# Reading a minibinder's interface with a thioredoxin domain-containing protein

Target, a thioredoxin domain-containing protein: MIPIDSRMKLCRTRHWLMLLMLALGASLLTGCHRDDGVEWKLTNVSGHMPDLDFHLVDDQGKNVSGQDYRGKVVLLYFGYTHCPDVCPLTLAQLHVVMQRLGPLADGARILFVSVDPARDTPEVMHAYVNAFDPRAIGLSGSPREIEALSKRYRSAFTREPDRADGQYEVSHSSAIYVFDANGKARLLATPNNSQDDMVHDLHLLLSLGSKS

Starting minibinder: SEKAELFRVLFRFFRRIFRRLEKKIRKKNGGGDKKSRKRLRSFRQTMFSAFRRMRRRFRKKNPEEFREFFRQ

Here is the predicted structure of the unmutated complex.
Amino acid sequence: MIPIDSRMKLCRTRHWLMLLMLALGASLLTGCHRDDGVEWKLTNVSGHMPDLDFHLVDDQGKNVSGQDYRGKVVLLYFGYTHCPDVCPLTLAQLHVVMQRLGPLADGARILFVSVDPARDTPEVMHAYVNAFDPRAIGLSGSPREIEALSKRYRSAFTREPDRADGQYEVSHSSAIYVFDANGKARLLATPNNSQDDMVHDLHLLLSLGSKS
Amino acid sequence: SEKAELFRVLFRFFRRIFRRLEKKIRKKNGGGDKKSRKRLRSFRQTMFSAFRRMRRRFRKKNPEEFREFFRQ
């Protein structure tokens, strides 16, 4: 007549242990997803990519690291100045996004990392990126340093064979990697994302990091 | 349109980069930095080629917008 009630009392310690295991499991699953209920328009990569970290040379010839950009929302893009049209179109789009963000854009930086350091000297890089937006900074370094950074973010680039005139192109990722003001990887933008998507998500990130 | 806005930004970009390159090249004429000047002039030529290519593609895809932009 009382098998259910007795079973609950006898299993009290095991019930507590099972509840603890379920709570632990739920915490682990929730932590792994990092879904804060925000409906991101860009691809959410929180918890799936490493912190912003590098050692490179900026377009003023200064040695810089990922730590130097803490306090800013960072848009990291791999490209090169001899890119025929994808890079200038991307930078023009980012400039329009910065204009739409208004004063909040002061908390953002565009880091344009060269995949072609042989042609992309600091002086060339500065002339190129700064003409698009004052918040754009050219970064270059040794081929080894550039390769290490691209591997860190699972980006790839390949120098194509020289043409008869000695000119060449570099195949590279078109993705934009977005880091918050603490240097944490948060979002990935691709060519399929609109300016509206980028403005929406960057506005949220910049509002969270409005400490500056 | 969003495409036309991007091309207007690009044309302003090319004007800015040419002006800045000319300024940098002039600054180095008195300095004797022959290698840097040669590099900047080569890059300017690359930017001219990019500008002509993008202008041609914009005209082909957007003939009416090209005419309107050209009038301004």
């Amino acid at each position: 007549m009382i098998p259910i009630d007795s079973r609950m009392k006898l299993c009290r310690t095991r019930h507590w242990l099972m509840l603890l295991m379920l709570a632990l499991g739920a915490s682990l699953l929730t932590g792994c997803h990092r879904d804060d209920g925000v409906e991101w328009k860009l691809t959410n990569v929180s918890g799936h990519m490493p912190d912003l970290d590098f050692h490179l040379v900026d377009d003023q010839g200064k040695n810089v690291s990922g730590q130097d950009y803490r306090g800013k929302v960072v848009l990291l893009y791999f490209g090169y100045t001899h890119c025929p049209d994808v890079c200038p179109l991307t930078l023009a789009q980012l400039h329009v996004v910065m204009q739409r963000l208004g004063p909040l854009a002061d908390g953002a930086r565009i880091l344009f990392v060269s995949v072609d350091p042989a042609r992309d000297t600091p002086e060339v890089m500065h002339a190129y990126v700064n003409a698009f937006d004052p918040r754009a900074i050219g970064l270059s370094g040794s081929p080894r340093e550039i390769e290490a950074l691209s591997k860190r973010y699972r980006s790839a680039f390949t120098r194509e064979p020289d043409r008869a005139d000695g000119q060449y192109e570099v195949s590279h990722s078109s993705a934009i990697y977005v880091f918050d003001a603490n240097g944490k990887a948060r979002l990935l933008a691709t060519p399929n994302n609109s300016q509206d998507d980028m403005v929406h998500d960057l506005h949220l990130l910049l509002s969270l990091g409005s400490k500056s | 349109s969003e495409k036309a806005e991007l091309f207007r930004v690009l044309f302003r970009f090319f004007r800015r980069i040419f002006r800045r390159l000319e300024k940098k090249i002039r600054k180095k004429n008195g300095g004797g930095d022959k290698k840097s000047r040669k590099r900047l002039r080569s890059f300017r030529q690359t930017m001219f080629s990019a500008f002509r290519r993008m202008r041609r593609r914009f005209r082909k895809k957007n003939p009416e917008e090209f005419r309107e932009f050209f009038r301004q």

All structures and effects on binding described here are computed predictions, not laboratory measurements.

## Contacts along the two binder helices

Q: The starting design is the first template, meaning the best design so far. Its Leu10 rests against the target's Pro88, Leu89 and Ala92. Does predicted binding get better or worse with L10F?

A: Much worse, most likely. The candidate has no reliable placement on the target, suggesting that this hydrophobic patch lacks room for an aromatic ring.

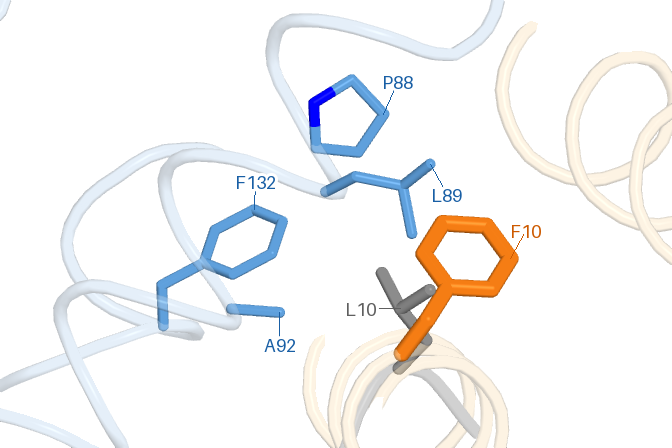
L10F beside target Pro88, Leu89, Ala92 and Phe132, with the old side chain gray, the new one orange and target residues blue. The close-ups each come from a single predicted structure, whose polar contacts are dashed; the text goes by what most predictions agree on, which may be fewer bonds.

Q: Leu40, in the binder's second helix, touches target Glu123. What happens to modelled binding with L40G?

A: It probably deteriorates sharply, and no clear bound arrangement emerges. Glycine removes the side chain and may also loosen the helix.

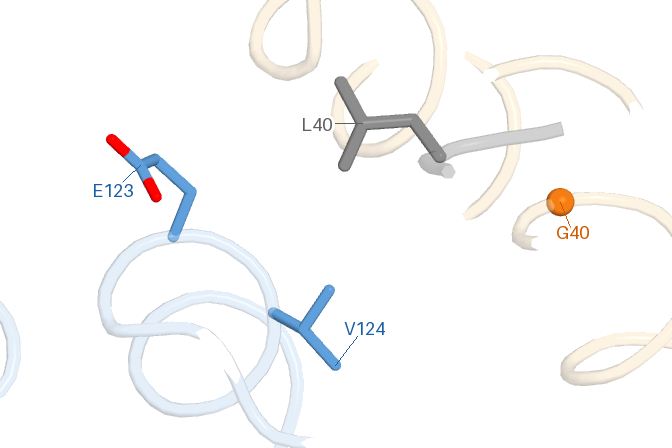
L40G near target Glu123 and Val124.

Q: Binder Leu6 lies against target Ala92 and Gln93. Is the L6E candidate expected to keep, gain or lose binding?

A: It is expected to lose a great deal, and its position becomes uncertain. Partly burying a charge where leucine sat is probably costly.

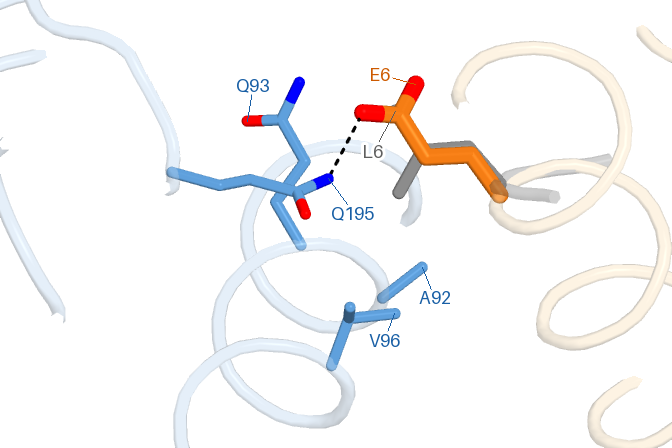
L6E with target Ala92, Gln93, Val96 and Gln195.

Q: Binder Phe13 meets target Tyr128 and Phe132, while binder Leu40 meets target Glu123. Would a candidate with F13M and L40Y be predicted to bind better or worse than the template?

A: Far worse, with no dependable contacts to inspect. Losing a ring at position 13 or adding one at 40 could be responsible, and this pair cannot separate the two.

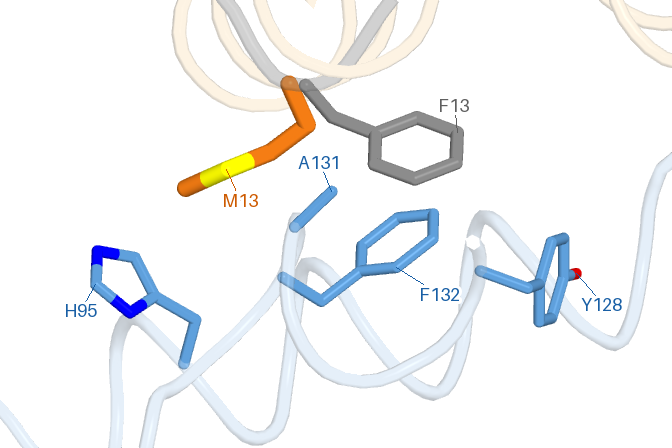
F13M among target His95, Tyr128, Ala131 and Phe132.

Q: Binder Ile17 touches target Ala127, Tyr128 and Ala131, and binder Arg20 hydrogen-bonds to target Asn130. If the template acquires I17D and R20I, which way does computed binding move?

A: Steeply downward, most likely, and the candidate finds no convincing seat. Aspartate brings charge to a nonpolar patch, and isoleucine cannot make arginine's hydrogen bonds, so either may contribute.

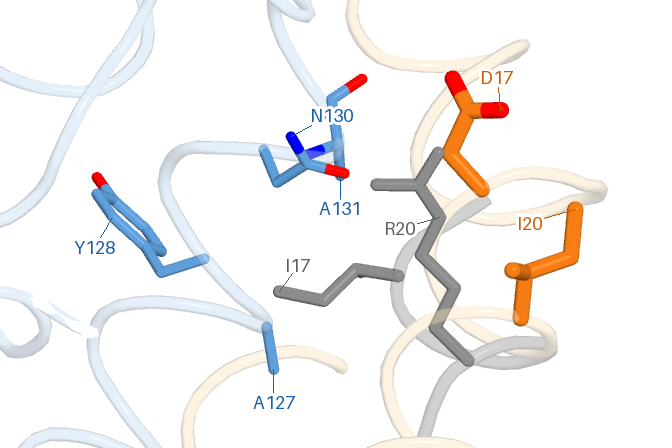
I17D and R20I, laid onto the template's pose, with target Ala127, Tyr128, Asn130 and Ala131.

Q: Binder Arg16 leans on target Ala131 and hydrogen-bonds to its backbone. Is predicted binding better or worse with R16H?

A: Much worse, most likely. The bound geometry is unresolved, but histidine may be too short to reach that backbone.

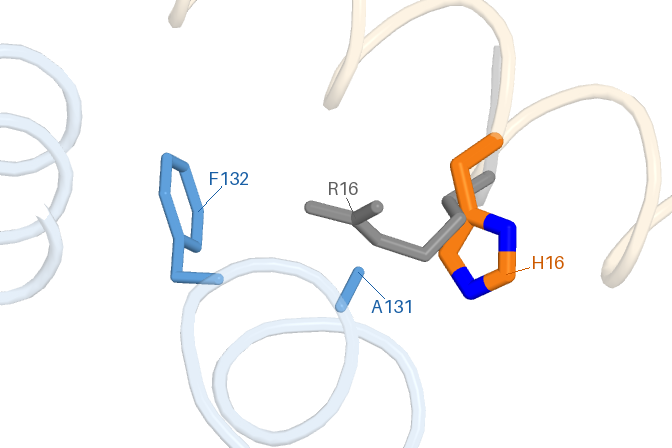
R16H next to target Ala131 and Phe132.

## The second helix and the target's loops

Q: Binder Arg53 lies against Pro84 in a target loop. What happens to modelled binding when the binder carries R53E?

A: It probably deteriorates severely, leaving no trustworthy placement. One plausible cause is repulsion between the new glutamate and the target's nearby Asp85.

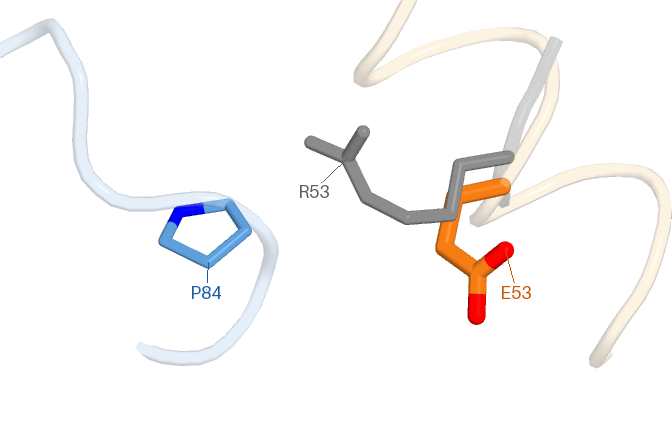
R53E beside target Pro84.

Q: Binder Phe43 sits among target Thr81, Val124 and Tyr128. Should we expect F43V to keep, gain or lose binding?

A: It is predicted to lose binding. Of those target residues, valine reaches only Thr81, so it is probably too short. Elsewhere, binder Ser42 takes over from Thr46 in hydrogen-bonding to target His82, and binder Arg53 trades target Pro84 for a salt bridge with Asp85.

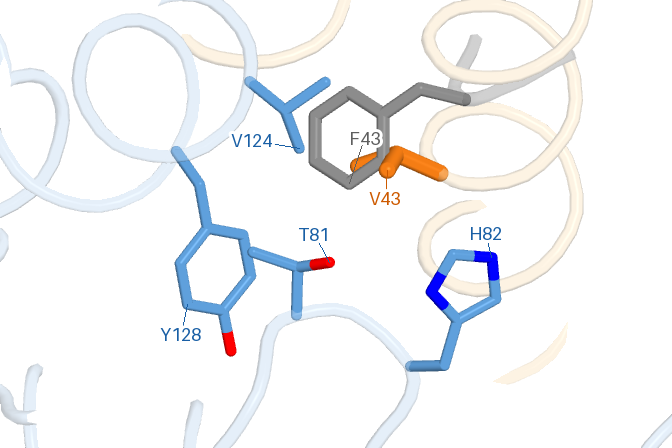
F43V with target Thr81, His82, Val124 and Tyr128.

Q: Binder Arg57 forms a salt bridge with target Asp85. Would R57H be predicted to bind better or worse than the template?

A: Worse, and where it sits is unclear. Histidine is shorter and mostly uncharged, so it probably cannot sustain the salt bridge.

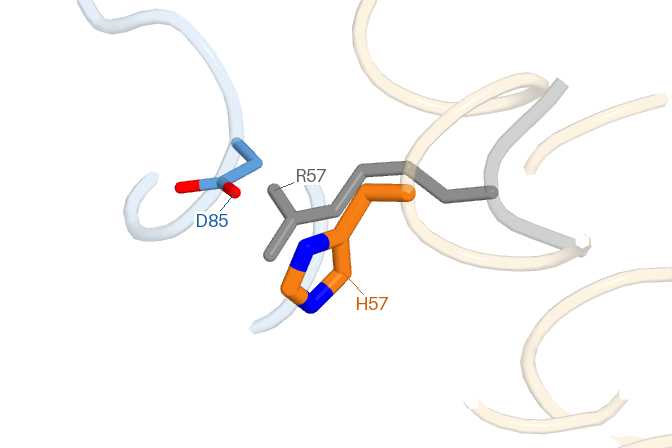
R57H near target Asp85.

Q: Binder Leu40 still touches target Glu123. If the template acquires L40P, which direction does computed binding take?

A: Far downward, most likely, with no settled placement. Proline, like glycine, tends to destabilize helices, so Leu40 may matter partly for holding the helix in shape.

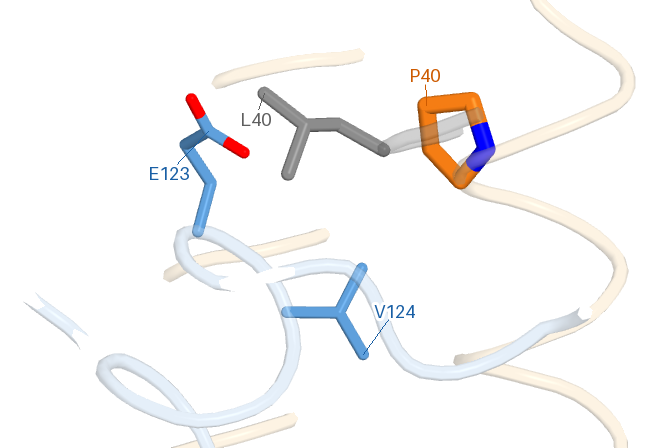
L40P near target Glu123 and Val124.

Q: Binder Arg53 touches target Pro84, and binder Met54 covers target Asp85, Pro88 and Leu89. Does predicted binding get better or worse with R53L and M54D together?

A: Much worse, most likely, and the contacts cannot be read reliably. Aspartate seems poorly suited to a nonpolar patch beside another acid, though losing the arginine may also count.

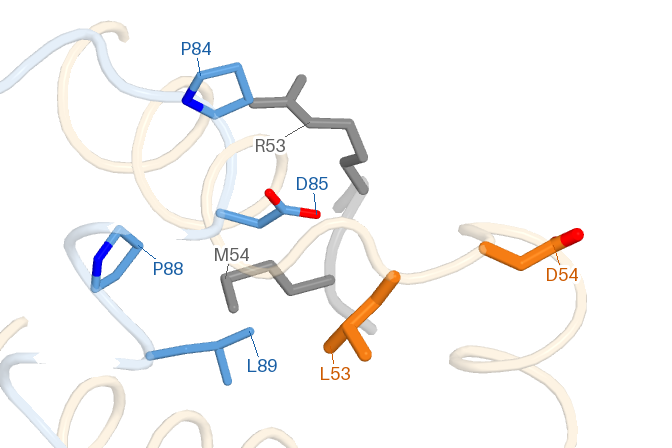
M54D and R53L, laid onto the template's pose, with target Pro84, Asp85, Pro88 and Leu89.

Q: Binder Phe43 still contacts target Thr81, Val124 and Tyr128. What happens to modelled binding with F43L?

A: It probably improves greatly, and this candidate becomes the template. Leucine keeps target Thr81 and Tyr128, while binder Ser42 gains a hydrogen bond to target His82. That bond also appears with valine, so it is unlikely to explain the gain alone. Leucine may fit more comfortably than phenylalanine while still reaching Tyr128, which valine misses.

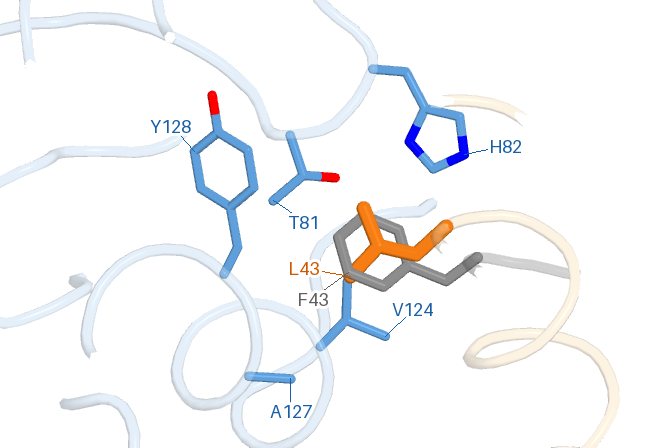
F43L among target Thr81, His82, Val124, Ala127 and Tyr128.

## The first helix and its neighbours

Q: In the template carrying F43L, binder Ile17 touches target Ala131, and binder Lys24 touches target Ala127. Is a candidate with I17L and K24L expected to keep, gain or lose binding?

A: It is expected to gain binding, and both replacements join the template. Leu17 reaches target Tyr128 as well as Ala131, while Leu24 only grazes target Glu123 and Ala127. Binder Leu43 and Ala50 pick up target His82 and Pro84, respectively, and binder Leu40 leaves Glu123. Better packing around Tyr128 is a plausible reason, but neither replacement is tested alone.

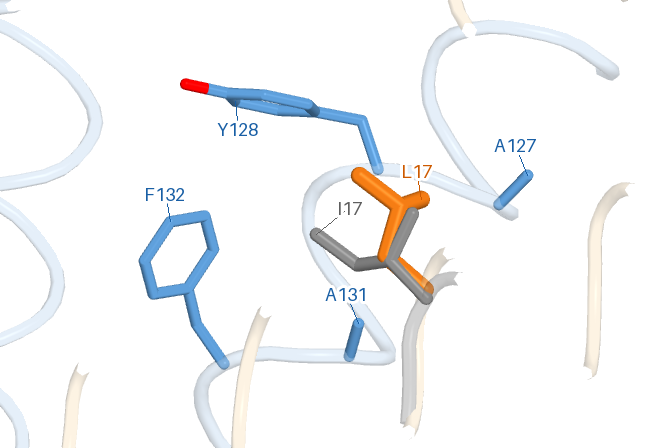
I17L with target Ala127, Tyr128, Ala131 and Phe132.

Q: Binder Glu5 has no consistent partner on the target in this template. Would E5R be predicted to bind better or worse?

A: Neither; it is about the same, so the template keeps Glu5. Arginine finds no lasting contact either, which probably explains why reversing the charge matters so little.

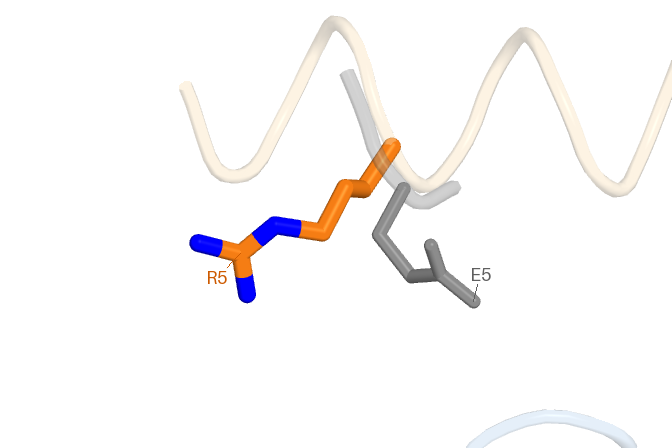
E5R, with no target residue close enough to be drawn.

Q: Binder Phe13 now meets target Tyr128, Ala131 and Phe132, and binder Thr46 rests on target His82. If the template acquires F13M and T46Q, which way does computed binding move?

A: Probably nowhere, and neither replacement is kept. Met13 touches target His95 and Phe132, and Gln46 adds a hydrogen bond to the backbone of target His82. Binder Leu43 and Ala50 lose their contacts with target His82 and Pro84, so gains and losses may cancel. Methionine's acceptability here casts suspicion on L40Y in the earlier pair, although the templates differ.

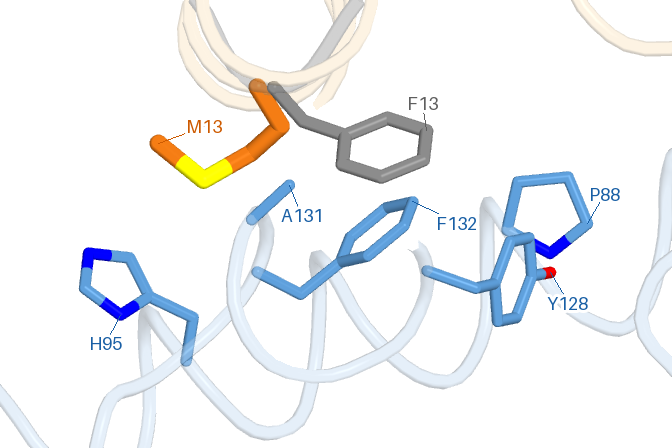
F13M among target Pro88, His95, Tyr128, Ala131 and Phe132.

## The interface as a whole

The best design carries F43L, I17L and K24L. It is predicted to bind far better than the starting design, and its interface is modelled with confidence.

Final sequence: SEKAELFRVLFRFFRRLFRRLEKLIRKKNGGGDKKSRKRLRSLRQTMFSAFRRMRRRFRKKNPEEFREFFRQ

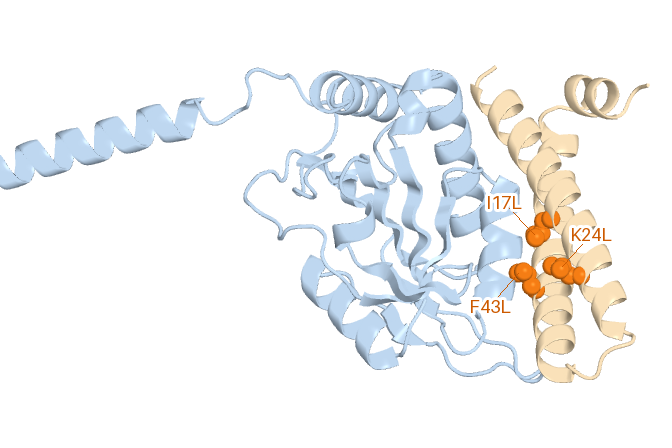
The final complex, with the target pale blue, the binder pale orange and the side chains changed by I17L, K24L and F43L as orange spheres.

The predictions favor a binder with well-sized nonpolar side chains along two target helices. Binder Leu6, Val9, Leu10 and Met54 cover the target's stretch from Pro88 to Val96, while binder Phe13, Leu17 and Leu43 gather around target Tyr128. Leucine is preferred to both phenylalanine and valine at position 43, and Leu17 is favored when introduced together with Leu24.

Around this core, the predictions favor polar side chains with enough reach: binder Arg16 for the backbone of target Ala131, and binder Arg20 for target Asn130. Binder Lys28 and Ser36 engage target Glu123, and binder Ser42 engages target His82, though these positions go untested. Binder Arg53 and Arg57 also look worth keeping, even though neither holds a steady contact in the final model.

On the binder, the predictions discourage an acid at position 6 or 53, a bulky ring at 10, histidine at 16 or 57, and helix breakers at 40. Aspartate at 17 or 54 and tyrosine at 40 also look unfavorable, but that evidence comes only from paired replacements.